# Fitting a nanobody to a Weissella helix-turn-helix protein

A phenylalanine sits on a helix of our target, an oily ring in a site rich in lysines and glutamates. The target is a DNA-binding helix-turn-helix protein from Weissella, possibly just one domain of it. The structures and outcomes here are all computational, so every shift in binding is predicted, not measured.

Here is the target: MQLGEKITKLRQKMRMNQGEFARLIHVHQSTVSRYERNHIRPDTDTLLILSSLAEVSIHEFLSNRGE

And here is the starting nanobody: QVQLVESGGGSVQAGGSLRLSCAASGNIDSIKIMGWFRQAPGKEREGVAALVPLFDDTYYADSVKGRFTVSLDNAKNTVYLQMNSLKPEDTALYYCAANRRADPEFLKRPGEVDYWGQGTQVTVSA

Computed backbone of the complex, before any changes:
Amino acid sequence: MQLGEKITKLRQKMRMNQGEFARLIHVHQSTVSRYERNHIRPDTDTLLILSSLAEVSIHEFLSNRGE
Amino acid sequence: QVQLVESGGGSVQAGGSLRLSCAASGNIDSIKIMGWFRQAPGKEREGVAALVPLFDDTYYADSVKGRFTVSLDNAKNTVYLQMNSLKPEDTALYYCAANRRADPEFLKRPGEVDYWGQGTQVTVSA
């Protein structure tokens, strides 16, 4: 599973729309949309927030093990 | 507090199949990775297969890749281990395991597992 799909899965598990999620992780809503479509990659600080929210290591979050 | 209950163990001839089940109960939302370990007599407990429910990421020991499949039924909070093409070397006590934090090294770190089941015996005869 690519990083953008993992971000979508986390957001949906939290029952948030992209606007709500953007406010939670301190980015613009359009930035969340771009993350989820794999158009841009989150910076390190954003990855740390995402990993903490998911209760997974950054290593697991960046893992491309799903097919 | 989480409880894990395994079932589905038994005896089978080499080449056969078995399906193990592990039902989780209690604070199941806290579980971020679930999987299976096994312990043969005189050996250390070793990781077999694991699944990260949030991402559907799966991990397998090299010795079982292509033969075993881990899967999850979210509605039943039950993880399965489908074991095909069984070999005598697969004979072991199989344990369900779970952690509150997911990491790719889960199967390599039995000492860091948060919750264990009681185990179910799998015996594969030649």

We number each chain sequentially, without an antibody scheme. That phenylalanine is the target's Phe61, and the binder's CDR2 loop covers it and its neighbors. CDR3 runs along the target's loop from Glu55 to Ser57, and CDR1 touches that same Glu55. Each mutant is built from, and compared with, the best sequence so far, which we call the working design.

## Arginine 101 to valine and proline 104 to glutamate

The calculation favors this pair of CDR3 mutations, and the mutant becomes the working design. The binder's Arg101 rests against target Val56 and Ser57, whereas valine only grazes that loop. Pro104 lies against target His59 and Glu60; glutamate keeps the His59 contact and adds a hydrogen bond to Ser57. That bond may help, although the binder's Tyr59 and Asp103 lose hydrogen bonds, and we cannot credit either mutation alone.

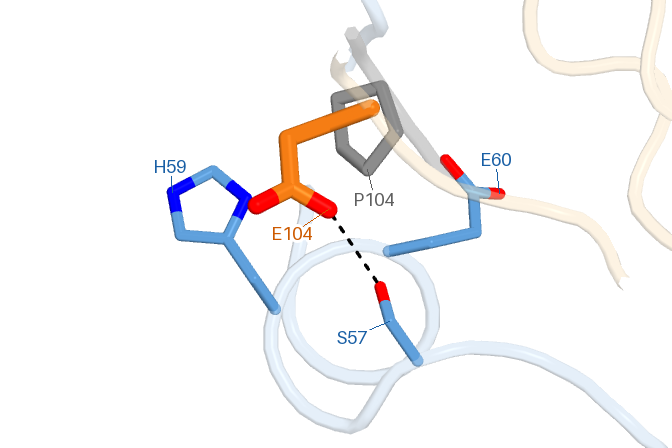
Proline 104 to glutamate beside target Ser57, His59 and Glu60, with the old side chain gray, the new one orange and target residues blue. Dashes in these pictures mark polar contacts in a single prediction; the text follows the consensus of the predictions, so the two can differ.

## Leucine 54 to isoleucine and aspartate 57 to glutamate

Together, these CDR2 mutations rank far worse. The binder's Leu54 lies across target Lys9, Leu10 and Lys13, and isoleucine loses Lys9. Glutamate at 57 keeps the salt bridge to target Lys6 but stops nestling against Glu60. Since the chemistry is conserved, shape is the likely problem, at either position or both.

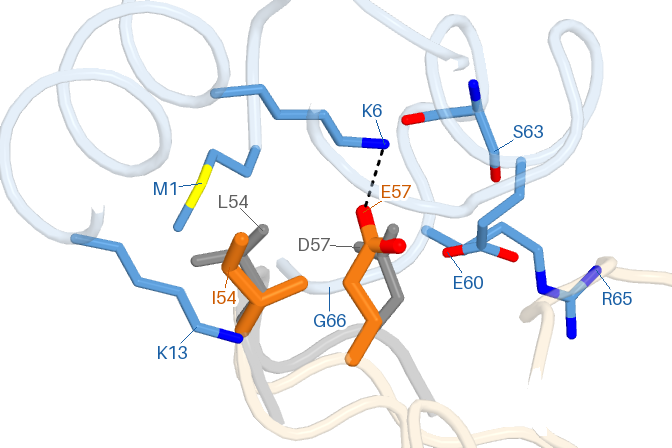
Leucine 54 to isoleucine and aspartate 57 to glutamate, near target Lys6, Lys13 and Glu60.

## Aspartate 57 to glutamine

Glutamine at 57 is strongly disfavored. The salt bridge to target Lys6 disappears, and the neutral amide only brushes its surroundings. The binder's Val52 also comes away from target Glu60. Aspartate does sit close to the like charge of Glu60, but its pairing with the lysine and its compact fit seem to outweigh that cost.

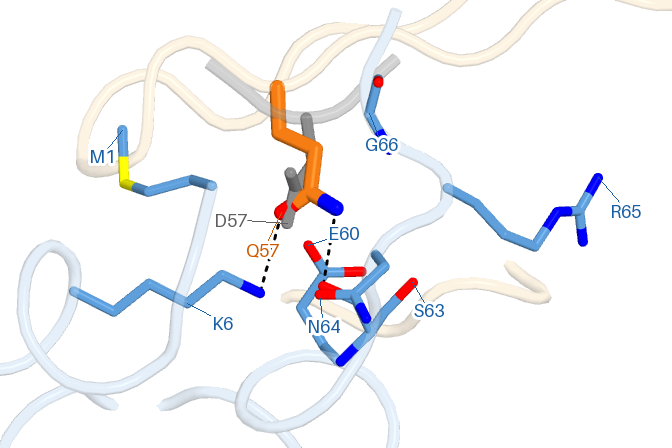
Aspartate 57 to glutamine, among target Lys6, Glu60, Ser63 and Arg65.

## Valine 52 to leucine and tyrosine 59 to alanine

This double mutant ranks far worse. In the working design, Val52 and Tyr59 both press on target Glu60, and the tyrosine hydrogen-bonds to it. The mutant cannot be placed reliably on the target, so crowding by leucine and loss of the tyrosine both remain possible causes.

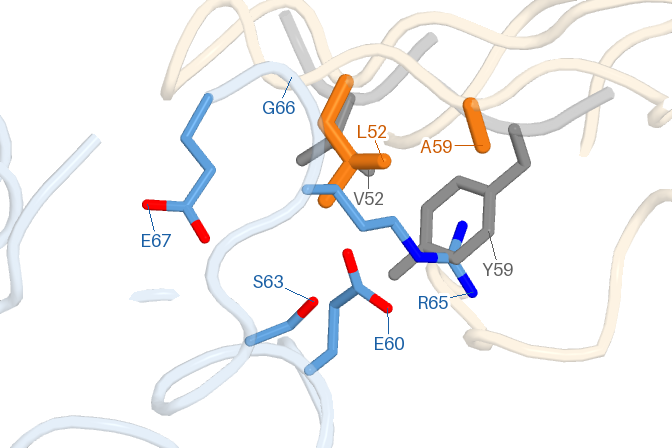
Valine 52 to leucine and tyrosine 59 to alanine, near target Glu60, Ser63 and Arg65.

## Glutamate 104 to serine

With serine at 104, the design ranks worse. The shorter side chain gives up the hydrogen bond to target Ser57 and hardly reaches His59. The binder's Tyr59 and Asp103 regain their earlier hydrogen bonds, apparently without making up the difference.

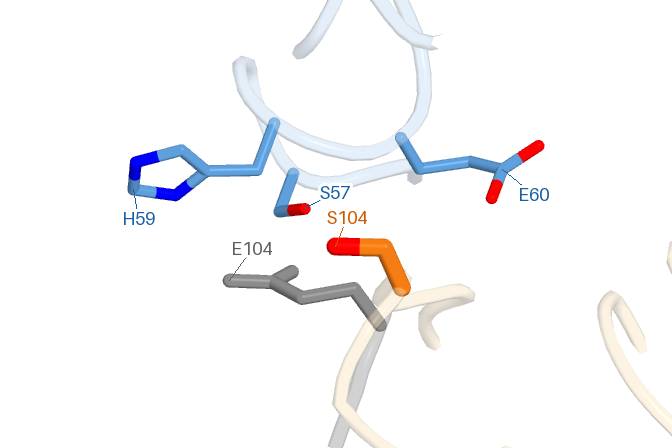
Glutamate 104 to serine, beside target Ser57, His59 and Glu60.

## Tyrosine 59 to asparagine

The calculation disfavors asparagine at binder position 59. Tyrosine both leans on target Glu60 and hydrogen-bonds to it, while asparagine merely skims target Arg65. An amide can donate hydrogen bonds too, but this one probably lacks the reach.

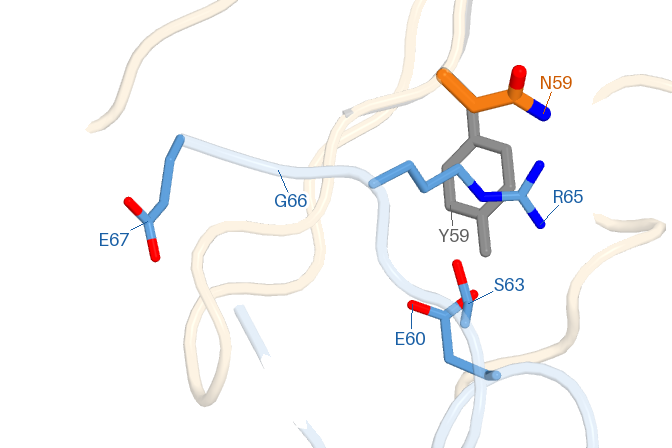
Tyrosine 59 to asparagine, with target Glu60, Ser63 and Arg65.

## Phenylalanine 55 to methionine

Methionine at 55 ranks far worse. The binder's Phe55 nestles among target Met1, Lys6, Val56 and Phe61, a largely nonpolar patch. With methionine, no dependable arrangement of the complex emerges, suggesting that a flexible chain is a poor substitute for a broad, rigid ring.

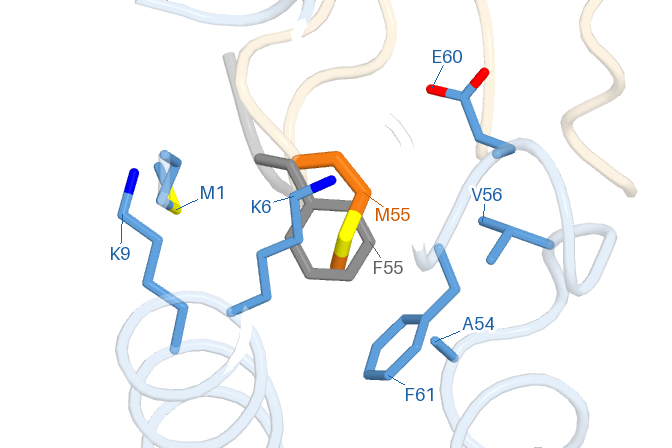
Phenylalanine 55 to methionine, among target Met1, Lys6, Val56 and Phe61.

## Phenylalanine 55 to leucine

Leucine at the same position is also heavily disfavored, and again the binder's placement is uncertain. Both replacements are hydrophobic, so we can infer that the patch around target Phe61 asks for more than grease, perhaps the size and flat face of phenylalanine.

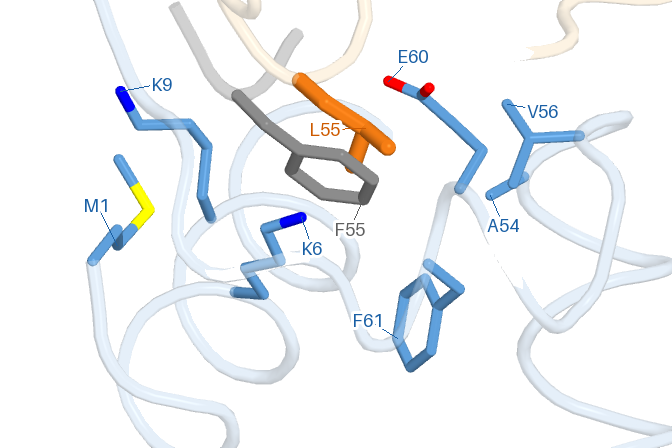
Phenylalanine 55 to leucine, among target Met1, Lys6, Val56 and Phe61.

## Glutamate 104 to isoleucine

The isoleucine 104 mutant ranks worse. It cannot hydrogen-bond to target Ser57 through its side chain, and it only grazes His59 and nearby residues. Taken with serine, this suggests that the position benefits from length and a polar tip together.

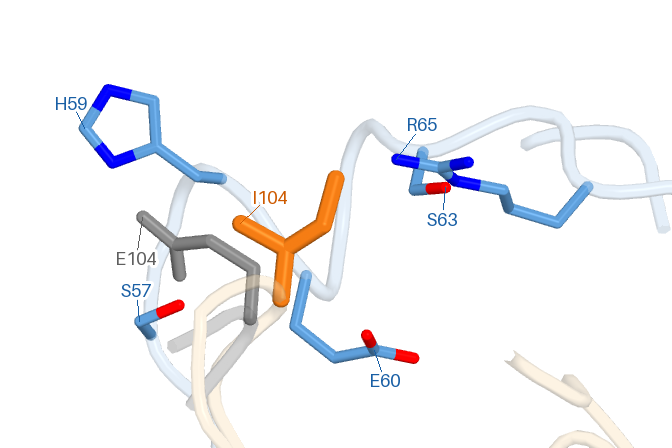
Glutamate 104 to isoleucine, near target Ser57, His59 and Glu60.

## Valine 52 to asparagine and threonine 58 to serine

The calculation strongly disfavors this pair. The binder's Val52 rests on target Glu60, while Thr58 has no steady partner. Making position 52 polar is a plausible cause, but the mutant gives no trustworthy complex, and we cannot separate the mutations.

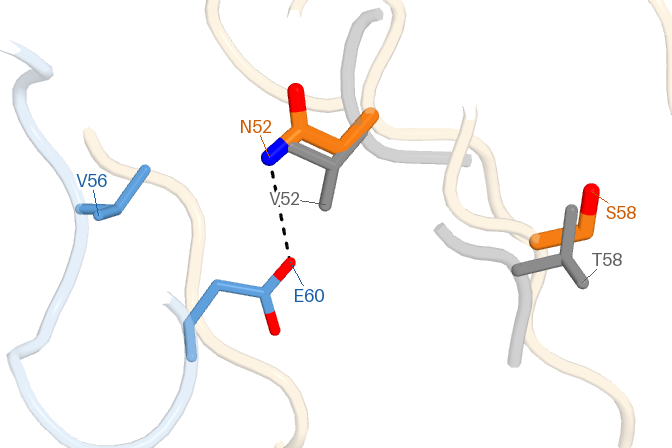
Valine 52 to asparagine and threonine 58 to serine, with target Val56 and Glu60.

## Leucine 54 to phenylalanine

Phenylalanine at 54 ranks far worse. Leucine fits against target Lys9, Leu10 and Lys13, where the lysines' long carbon chains can offer a nonpolar surface. A ring may be too bulky there, though the mutant's position is too uncertain to show it.

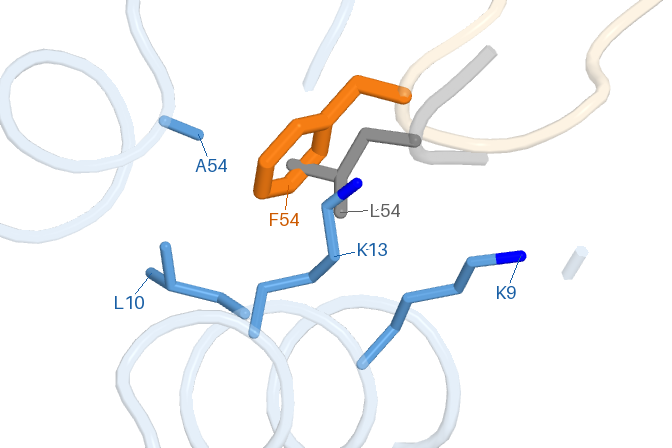
Leucine 54 to phenylalanine, beside target Lys9, Leu10 and Lys13.

## Alanine 102 to tryptophan

Tryptophan at 102 is disfavored by a wide margin. The backbone of the binder's Ala102 hydrogen-bonds to the backbone of target Glu55 and Ser57. Tryptophan lies against target Val56, Ser57 and Glu60, but those bonds are gone, and the binder's Val52, Phe55 and Tyr59 each lose a contact. Its bulk seems to pry the backbones apart.

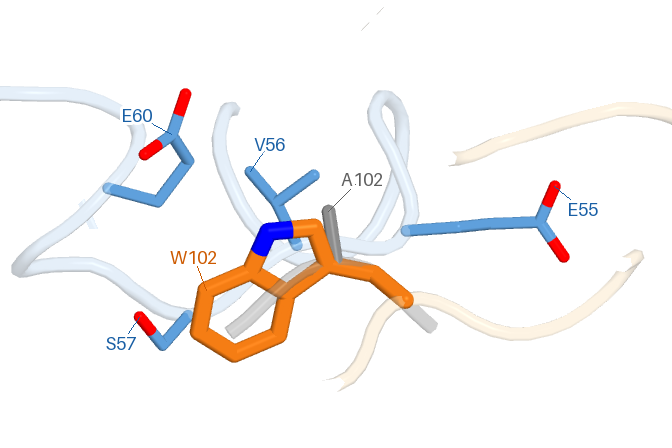
Alanine 102 to tryptophan, with target Glu55, Val56, Ser57 and Glu60.

## Leucine 54 to tyrosine

With tyrosine at 54, the design ranks far worse. No reliable fit replaces leucine's contact with target Lys9, Leu10 and Lys13. Like phenylalanine, tyrosine is presumably a poor match in shape for this stretch of helix.

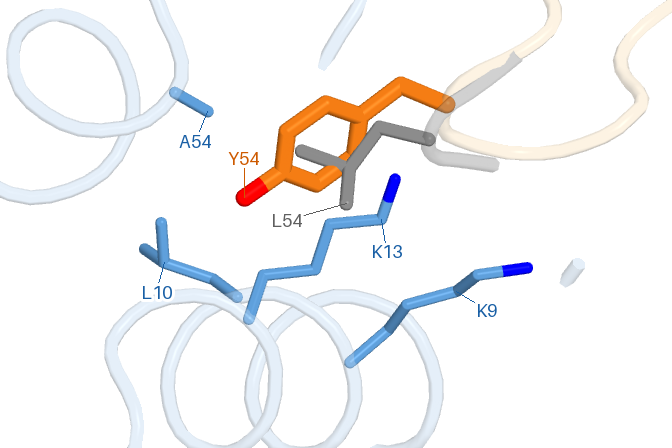
Leucine 54 to tyrosine, beside target Lys9, Leu10 and Lys13.

## Alanine 102 to glycine

Glycine at 102 ranks better and joins the working design. Alanine's contact with target Val56 goes, but the backbone bonds to Glu55 and Ser57 stay, and the binder's Phe55 now reaches target Ala54. Removing the methyl group may let the backbones settle together more comfortably.

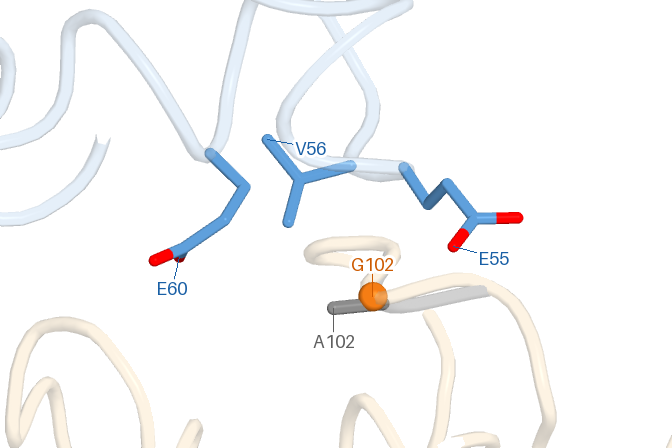
Alanine 102 to glycine, near target Glu55, Val56 and Glu60.

## Aspartate 57 to tyrosine

The calculation heavily disfavors tyrosine at 57. The ring spreads over target Lys6, Glu60, Ser63, Arg65 and Gly66, with hydrogen bonds to Lys6 and the Ser63 backbone. Yet the salt bridge is lost, and the binder's Val52 and Phe55 lose contacts. Broad coverage apparently cannot replace a short, charged side chain.

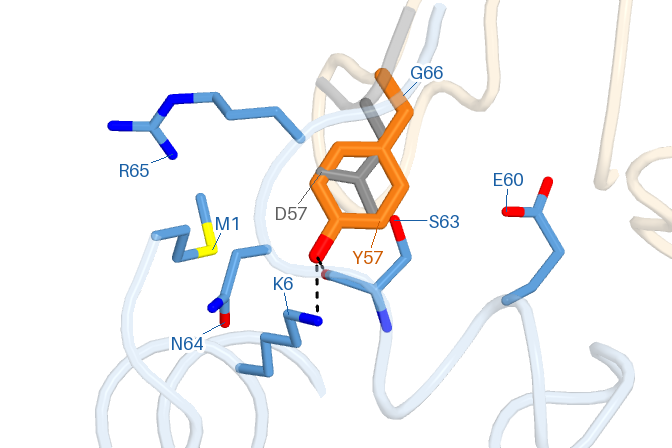
Aspartate 57 to tyrosine, among target Lys6, Glu60, Ser63, Arg65 and Gly66.

## Aspartate 103 to serine

Serine at 103 is favored, so we carry it forward. Old and new residues both just skim target Ser57, so local contacts do not explain the gain. Farther away, the binder's Asp57 and Tyr59 pick up target Gly66 while Phe55 releases target Ala54, hinting at an indirect effect.

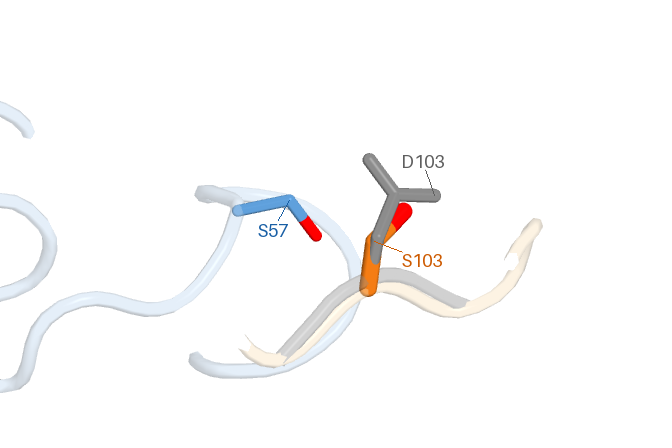
Aspartate 103 to serine, beside target Ser57.

## Lysine 32 to leucine

Leucine at 32, in CDR1, ranks far worse. In the working design, Lys32 lies along target Glu55 and forms a salt bridge with it. The mutant has no convincing placement, plausibly because leucine offers that carboxylate no opposite charge.

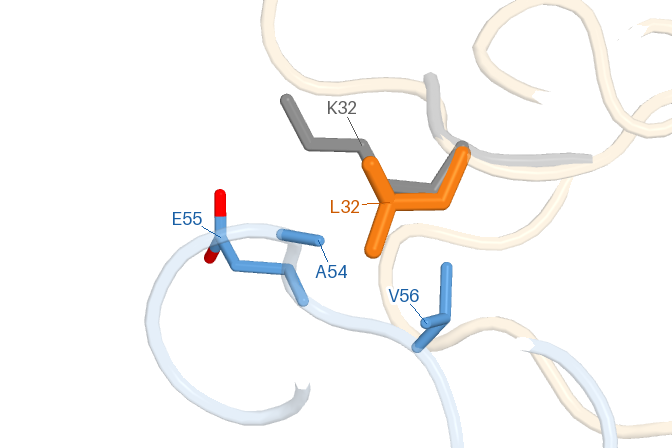
Lysine 32 to leucine, laid onto the earlier design's pose, near target Ala54, Glu55 and Val56.

## Threonine 58 to aspartate

Aspartate at 58 is disfavored. Threonine only brushes target Arg65 and Gly66, and aspartate gains a salt bridge to that arginine. Next door, however, the binder's Asp57 loses its hydrogen bond to the Arg65 backbone and its snug contact with Gly66. The new charge pair may cost more than it brings.

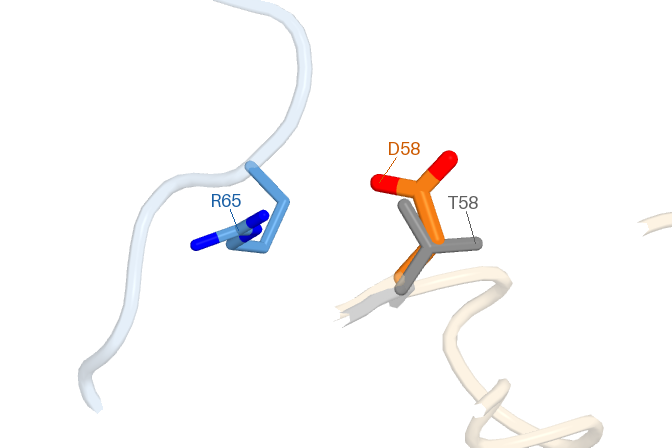
Threonine 58 to aspartate, beside target Arg65.

## Leucine 54 to serine and glycine 102 to phenylalanine

This combination ranks far worse, and its complex cannot be modelled with confidence. Serine removes the nonpolar bulk facing target Lys9, Leu10 and Lys13, while phenylalanine adds bulk where the binder's backbone meets target Glu55 and Ser57. Either could be responsible.

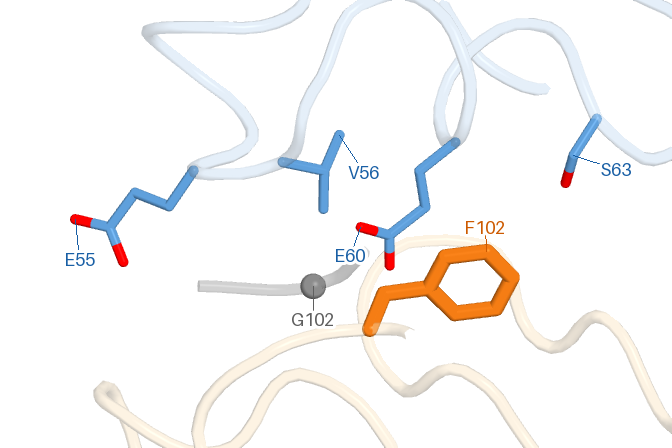
Glycine 102 to phenylalanine, near target Glu55, Val56, Glu60 and Ser63.

## What this target wants

The best design carries arginine 101 to valine, alanine 102 to glycine, aspartate 103 to serine and proline 104 to glutamate. It ranks far better than the start, and its interface is predicted with confidence.

Here is its sequence: QVQLVESGGGSVQAGGSLRLSCAASGNIDSIKIMGWFRQAPGKEREGVAALVPLFDDTYYADSVKGRFTVSLDNAKNTVYLQMNSLKPEDTALYYCAANRVGSEEFLKRPGEVDYWGQGTQVTVSA

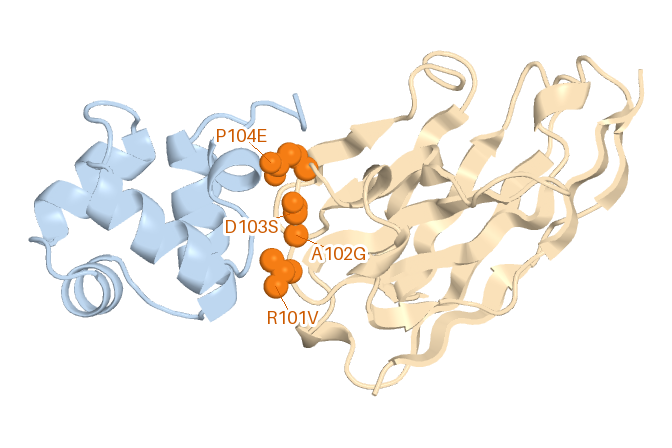
The whole final complex, with the target pale blue, the binder pale orange and side chains that differ from the start as orange spheres.

The predictions favor keeping CDR2 intact. They want phenylalanine at binder position 55 for the patch around target Phe61, leucine at 54 against target Lys9, Leu10 and Lys13, and a short acid at 57 for target Lys6. The binder's Tyr59 and Val52 hold target Glu60, although the valine is never changed alone. In CDR1, the predictions favor lysine at 32 opposite target Glu55; the binder's Asp29 also pairs with target Lys13, but is untested.

In CDR3, the predictions favor glycine at 102 for backbone pairing with target Glu55 and Ser57, serine over aspartate at 103, and glutamate at 104 to reach Ser57. They argue against rings at binder positions 54 and 102, aliphatic substitutes at 55, longer or neutral residues at 57, and new contacts gained at the expense of backbone hydrogen bonds.